Client: The target is a bacterial NTP pyrophosphohydrolase MazG-like domain-containing protein: MNKKTVSINELIKVCYAIARSKGWWDRRRSDAELIALMHSELSEALEALREHKPKEELAEELADCCIRIFDYCGRKKIDLERAILKKIEKNKNRPYRHGNKKY

My starting nanobody, numbered sequentially along its chain, is: QVQLQESGGGLVQPGGSLRLSCAASGSIFALVRMGWYRQTPGNQRELVATIKYYGSTKYADSLKGRFTISRENAENTVYLQMNSLKPEDTAIYYCKYKVMTPNFSAERYWGQGTQVTVSS

Computed backbone of the complex, before any changes:
């Protein structure tokens, strides 16, 4: 079984390339509409849970949300991978809340 | 504020075909999903098919292969192509749109319904 590691930057490139090839960026849409469509995929995921759908359907809706975020970042030239890595490092260094540490 | 209108229903013989359409009037901020449901007397509405923006589709298992949902990309119109119709497909068919508002609330709208009757 051949497996390759796929980076977030690679996924962003693929998602944006597909979206362009299908004409999804030919119509102008506001950033507000695009963000709302990301929310909509989480709304679909919540419906799947409430309706007791198989885990596969939940995974599809979560994947749809990620794809919309990646496509948006590709179009808008947002370095999401770097942003995620910075947040992970920041979170590793957060004080434990019960320890009463500052900074 | 969104109003939906179905058309294309009617009487058809077994084995025949019909194409339903549903058009939206009013302002839609973000269209999430369109779909078709059907209802016989005394029963709950059941899913027929749904379609998301740019073409992802889902169908009721028993109807896959006979019915095809599609949409106009430039318009808020959804279609249901129904082939190889059987008497058990007789029902009122409703379109349903799910939209997202600028306040990030989901809203759902139903059409008035169109009768499909399959009889010999």
């Amino acid at each position: 079984m051949n497996k390759k590691t796929v980076s977030i930057n690679e996924l962003i490139k693929v998602c944006y390339a597909i979206a362009r090839s299908k004409g999804w960026w030919d119509r102008r849409r506001s950033d507000a509409e695009l963000i709302a469509l990301m929310h909509s995929e989480l709304s679909e995921a919540l419906e799947a849970l409430r309706e007791h759908k198989p885990k596969e359907e939940l995974a599809e809706e979560l994947a749809d949300c990620c794809i919309r975020i990646f496509d948006y970042c590709g179009r808008k030239k947002i370095d999401l991978e770097r942003a995620i890595l910075k947040k992970i490092e920041k979170n590793k260094n957060r004080p434990y809340r019960h320890g009463n540490k500052k900074y | 504020q969104v109003q939906l209108q179905e058309s294309g229903g009617g009487l058809v013989q077994p084995g025949g075909s019909l194409r339903l359409s549903c058009a939206a009037s009013g302002s839609i901020f973000a269209l999430v999903r369109m779909g078709w449901y059907r209802q016989t007397p005394g029963n709950q509405r059941e899913l027929v098919a749904t379609i998301k923006y740019y073409g992802s589709t889902k169908y009721a298992d028993s109807l896959k292969g006979r019915f095809t949902i599609s949409r106009e990309n430039a318009e808020n119109t959804v279609y249901l192509q129904m082939n190889s119709l059987k008497p058990e497909d007789t029902a009122i068919y409703y379109c349903k749109y799910k939209v997202m508002t600028p306040n990030f609330s989901a809203e759902r709208y139903w059409g008035q319904g169109t009768q499909v009757t399959v009889s010999s």

Where does it sit?

Consultant: Against a mostly helical surface of the target. A32, I35, A36 and L37 form a nonpolar patch beside H39, the acidic residues include E41, E44, E47, E57, E61, D64 and D71, and a loop supplies W24. Every structure and outcome here is computed, with no assay behind it.

Client: The binder's Y54, in CDR2, rests against target W24. Does Y to R at position 54 leave affinity intact?

Consultant: Predicted affinity actually increases. The arginine still lies against W24 and forms a salt bridge with target D71, which probably outweighs sitting against the like-charged target R68. This mutant becomes the parent sequence.

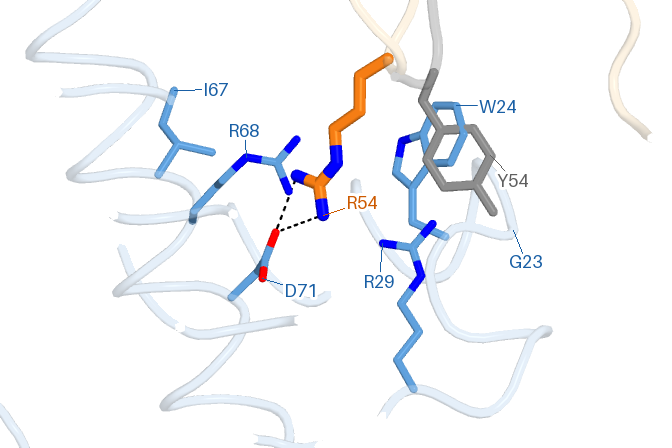
Y to R at position 54 near target W24, R68 and D71, with the old side chain gray, the new one orange and target residues blue. Only one of the repeated predictions is pictured each time, with dashes for its possible hydrogen bonds; only those that persist from model to model count as bonds in the text.

Client: Binder F29, in CDR1, covers target A32, E33 and A36. Gain, loss or no change from F to I at position 29?

Consultant: A large predicted loss. No reliable complex emerges, so there are no new contacts to read. Perhaps a branched side chain cannot cover those small alanines as a flat ring does.

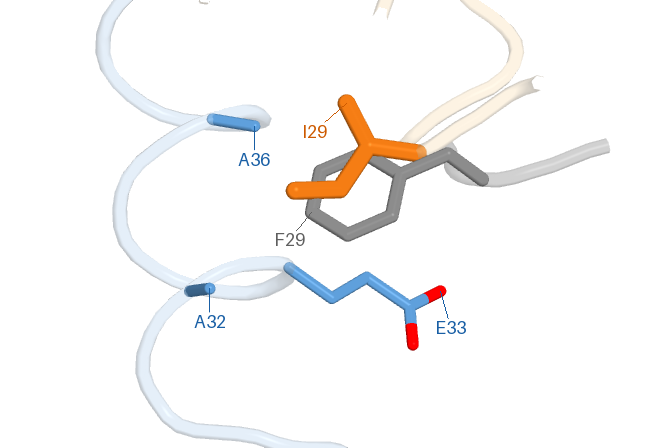
F to I at position 29, with target A32, E33 and A36.

Client: Binder L31, in CDR1, only grazes target L37. In your view, is L to H at position 31 a gain or a loss?

Consultant: Seemingly neither; the prediction is a wash. Histidine also just grazes L37, suggesting a peripheral position, although binder K52 now touches target E44. The parent keeps its leucine.

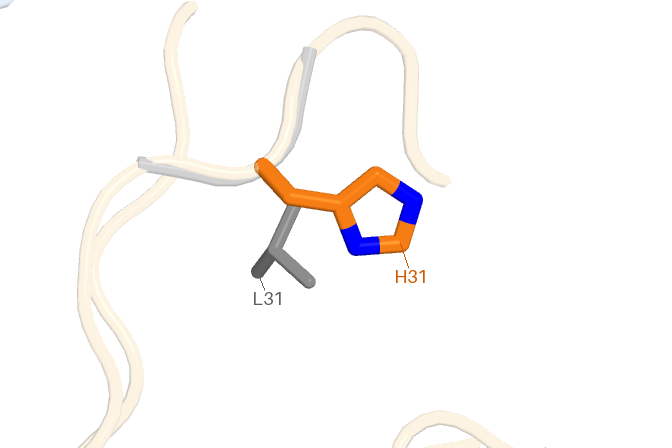
L to H at position 31, with no target residue close enough to draw.

Client: Binder K52, in CDR2, forms salt bridges with target E41, E61 and D64. Does K to Y at position 52 make a stronger binder than the parent sequence, or a weaker one?

Consultant: A weaker one, as modelled. Tyrosine merely brushes target E44 and E61, and the acidic cluster presumably misses its positive partner.

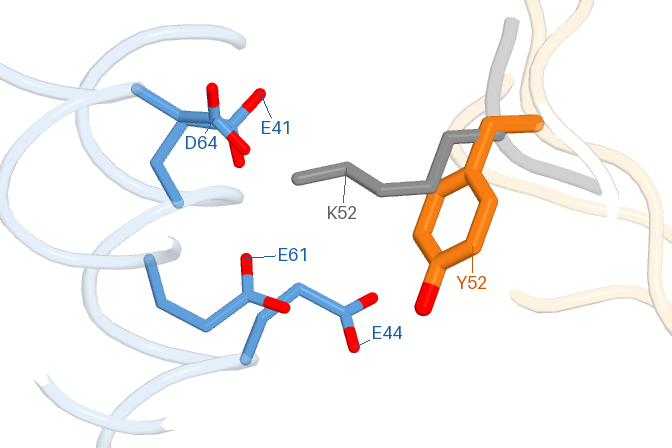
K to Y at position 52, with target E41, E44, E61 and D64.

Client: Binder K98, in CDR3, hydrogen-bonds to target S43 and pairs with E44 and E47. I'm thinking about K to S at position 98. Worth it?

Consultant: Probably not; binding is predicted to fall. Serine scarcely reaches E44, and binder F104 loses contact with target I35 and H39. Serine likely lacks both the length and the charge needed here.

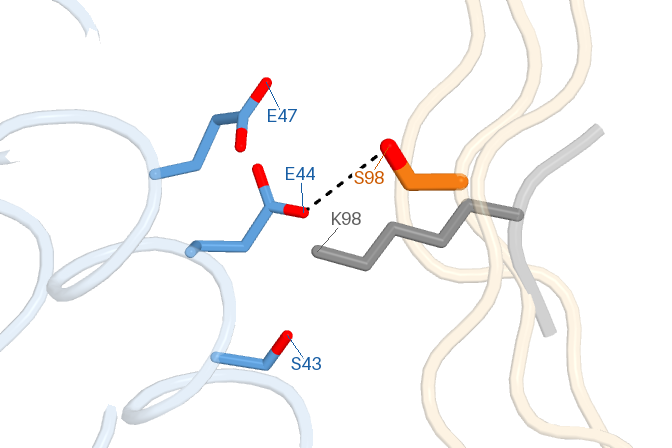
K to S at position 98, with target S43, E44 and E47.

Client: Binder F29 lies on target A32, E33 and A36, while binder R54 meets W24, R68 and D71. Does affinity survive F to L at position 29 together with R to D at position 54?

Consultant: No, predicted affinity drops sharply, and the complex cannot be placed with confidence. Losing the ring could hurt, as could putting an acid near D71; this mutant cannot separate them.

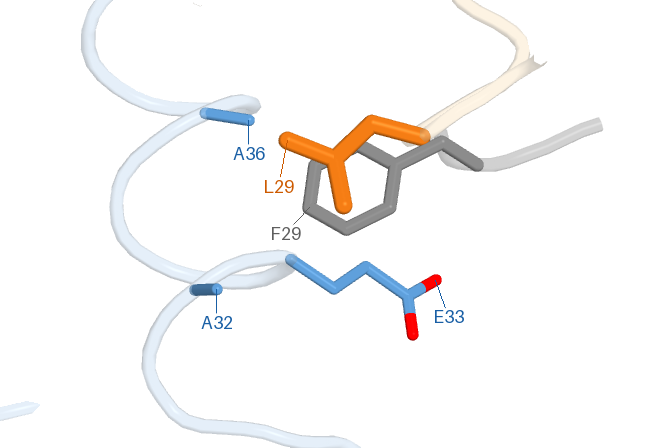
F to L at position 29, with target A32, E33 and A36.

Client: In CDR3, binder F104 sits on target I35, A36 and H39, and binder R108 pairs with E47. Gain, loss or no change from F to L at position 104 plus R to K at position 108?

Consultant: No change is expected. Leucine gives up I35 but holds A36 and H39, and lysine keeps the salt bridge. Similar chemistry seems sufficient in this pairing. Neither substitution is carried forward.

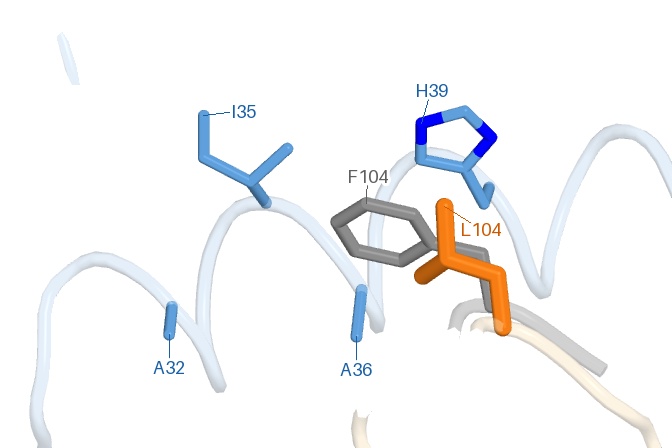
F to L at position 104, with target A32, I35, A36 and H39.

Client: Binder Y53, in CDR2, hydrogen-bonds to target R29. Would you call Y to S at position 53 a gain or a loss?

Consultant: Seemingly a gain, going by the prediction. Serine hydrogen-bonds to target R68 instead, and a small polar side chain may fit more easily beside binder R54. This is now the parent sequence.

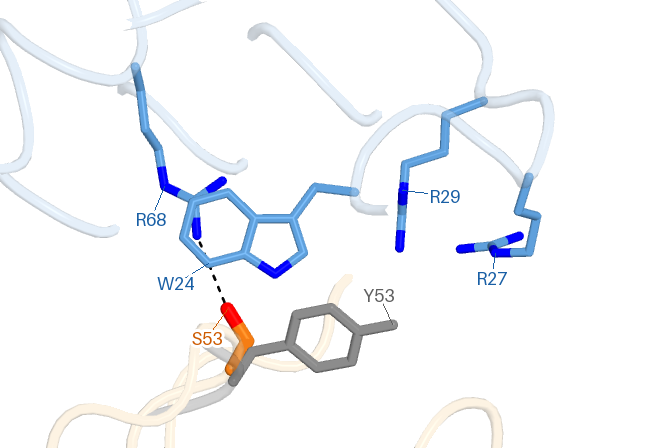
Y to S at position 53, with target W24, R27, R29 and R68.

Client: Binder R54 contacts target W24, R68 and D71, and binder F104 contacts I35, A36 and H39. Stronger or weaker with R to K at position 54 and F to L at position 104?

Consultant: Weaker, by prediction. Lysine keeps arginine's contacts, including the D71 salt bridge, while leucine again lets go of I35. The earlier mutant with L104 holds steady, so suspicion falls on the lysine, which lacks arginine's broad, flat tip. Neither substitution is isolated, though.

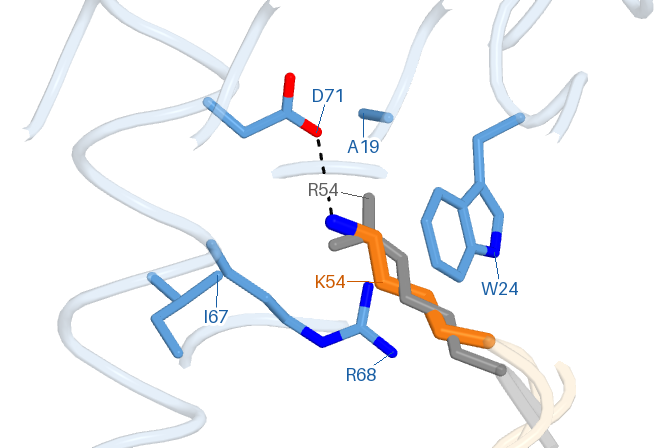
R to K at position 54, with target A19, W24, I67, R68 and D71.

Client: The parent's R54 lies against target W24 and R68 and pairs with D71. Is R to F at position 54 worth it?

Consultant: Probably not; binding is predicted to fall steeply. The ring touches W24 and R68 but cannot pair with D71. Binder V32 also loses target E44, and binder K58 its salt bridge to E57. Packing alone appears insufficient.

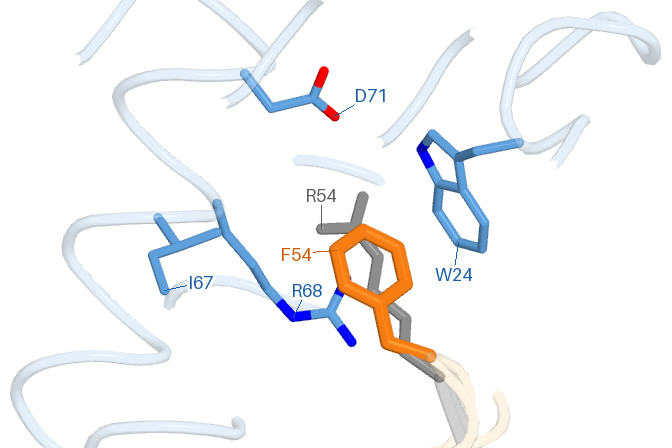
R to F at position 54, with target W24, I67, R68 and D71.

Client: Binder S105, in CDR3, makes no consistent target contact. Does S to Q at position 105 leave affinity intact?

Consultant: Yes, predicted affinity is intact. Glutamine finds no lasting partner either, which probably explains the indifference. The serine stays.

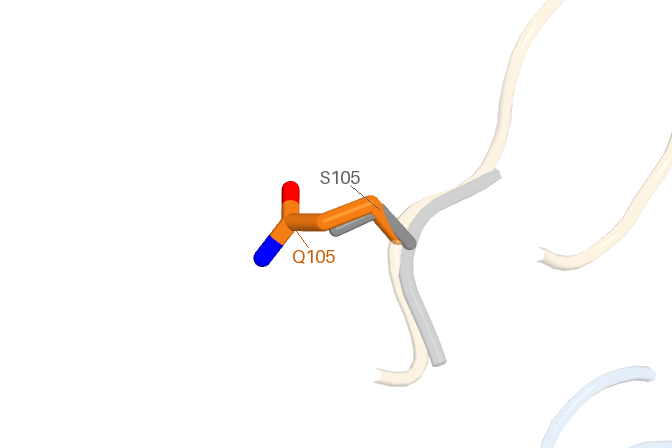
S to Q at position 105, with no target residue close enough to draw.

Client: Binder M34, in CDR1, has no stable target contact, and binder R108 forms a salt bridge with target E47. Gain, loss or no change from M to Q at position 34 with R to Y at position 108?

Consultant: A predicted gain. Q34 remains out of contact, while Y108 hydrogen-bonds to E47. Binder R33 and K98 already pair with that glutamate, so a neutral partner may suffice. The contacts don't really explain the gain, and neither substitution can claim it alone. Both enter the parent sequence.

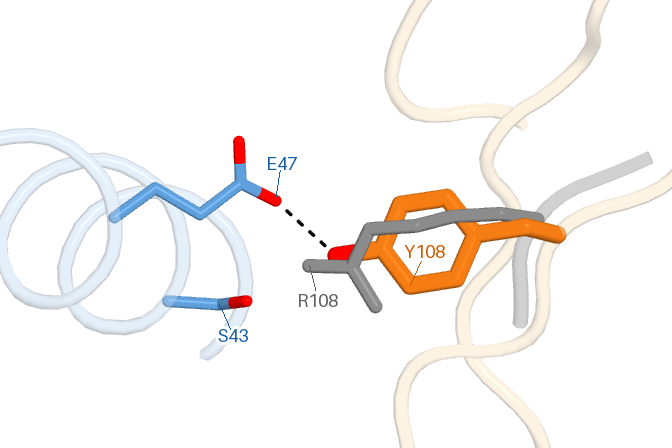
R to Y at position 108, with target S43 and E47.

Client: Binder K58, in CDR2, pairs with target E57, and binder S105 has no regular partner. Is K to N at position 58 with S to Q at position 105 a gain or a loss?

Consultant: Seemingly a wash, as computed. Neither new residue holds on to the target, while binder E75 picks up a salt bridge with target R29. The E57 pairing may be dispensable, or the new one may compensate. The parent is unchanged.

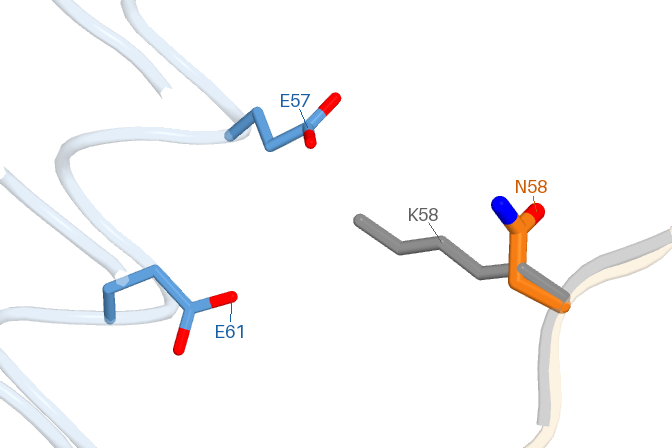
K to N at position 58, with target E57 and E61.

Client: Back to binder K98, which engages target S43, E44 and E47. Stronger or weaker with K to L at position 98?

Consultant: Much weaker in the prediction. Leucine hardly touches E44, and binder F29 slips off target A36, although binder E75 pairs with target R29. Nonpolar bulk seems a poor replacement for a charge among these glutamates.

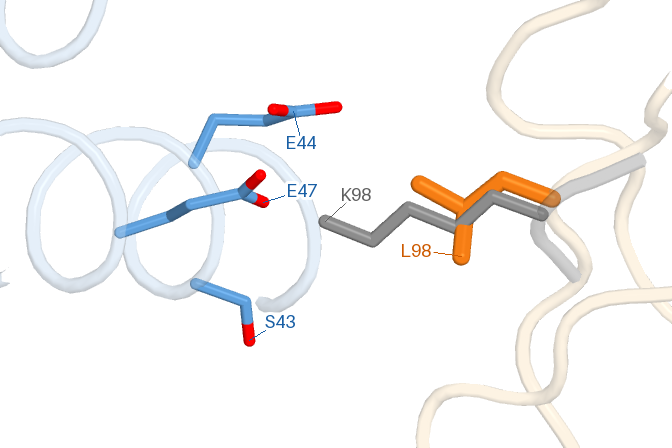
K to L at position 98, with target S43, E44 and E47.

Client: What about K to I at position 98, again replacing the lysine that meets target S43, E44 and E47. Worth it?

Consultant: Probably not; a large fall in binding is expected. Isoleucine makes no sustained contact, binder R33 and Y108 both lose target E47, and binder F29 loses A36. Since every replacement disturbs other contacts, the lysine may help seat the whole interface.

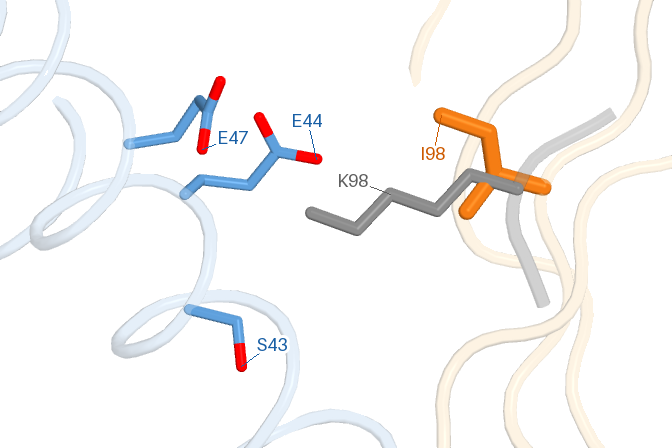
K to I at position 98, with target S43, E44 and E47.

Client: Binder R33, in CDR1, forms salt bridges with target E44 and E47. Does R to S at position 33 preserve affinity?

Consultant: No, modelled affinity drops heavily. Serine falls out of contact, binder K98 loses its hydrogen bond to target S43, and binder F29 leaves A36, though binder E75 pairs with target R29. R33 and K98 appear to grip these glutamates cooperatively.

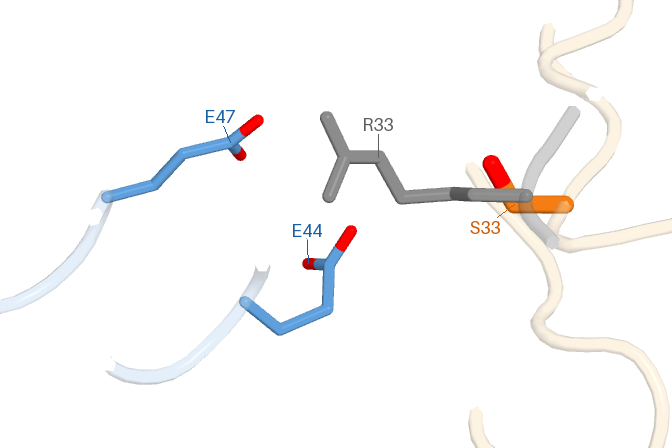
R to S at position 33, with target E44 and E47.

Client: Binder R54 rests on target W24 and R68 and bridges to D71. Gain, loss or no change from R to M at position 54?

Consultant: A predicted loss. Methionine keeps the packing but not the salt bridge, while binder K58 gains a pairing with target E60. Length without charge apparently falls short.

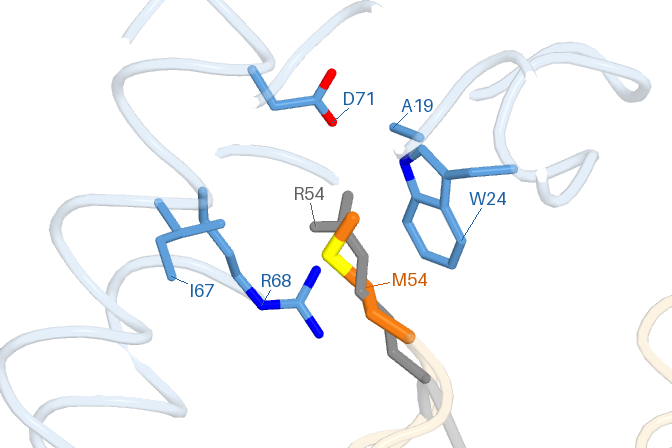
R to M at position 54, with target A19, W24, I67, R68 and D71.

Client: Which design comes out best overall?

Consultant: The parent sequence carrying Q34, S53, R54 and Y108. Its interface is confidently modelled, and it is predicted to bind far better than the starting nanobody: QVQLQESGGGLVQPGGSLRLSCAASGSIFALVRQGWYRQTPGNQRELVATIKSRGSTKYADSLKGRFTISRENAENTVYLQMNSLKPEDTAIYYCKYKVMTPNFSAEYYWGQGTQVTVSS

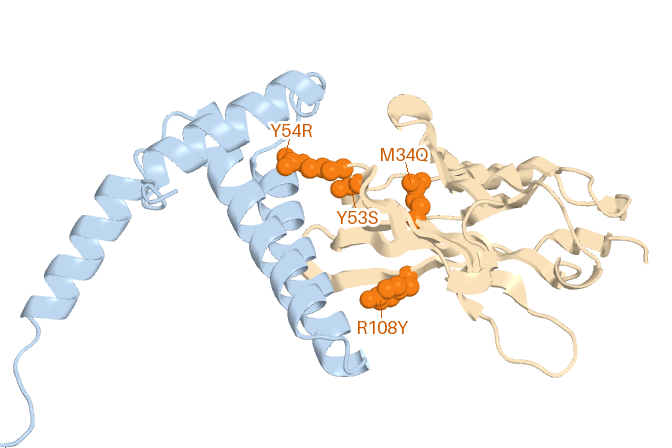
The whole final complex, with the target pale blue, the binder pale orange and side chains that differ from the start as orange spheres.

Client: So what does this target want from a binder?

Consultant: The predictions favor long, positive side chains facing its acids: binder R33 and K98 at target E44 and E47, K52 at E41, E61 and D64, and R54 at D71. At position 54 they prefer arginine, which also packs against target W24; lysine is doubtful.

They favor phenylalanine at binder position 29, over target A32 and A36, and a small polar serine at 53, by target R68. Binder M100 and F104 cover target A36 and H39, although 100 is never varied and leucine at 104 gives mixed results in combinations. Y108 is favored in company with Q34, while binder positions 31, 105 and perhaps 58 look tolerant.

Avoid shrinking the ring at position 29 to an aliphatic side chain and, above all, removing the positive charge at 33, 52, 54 or 98.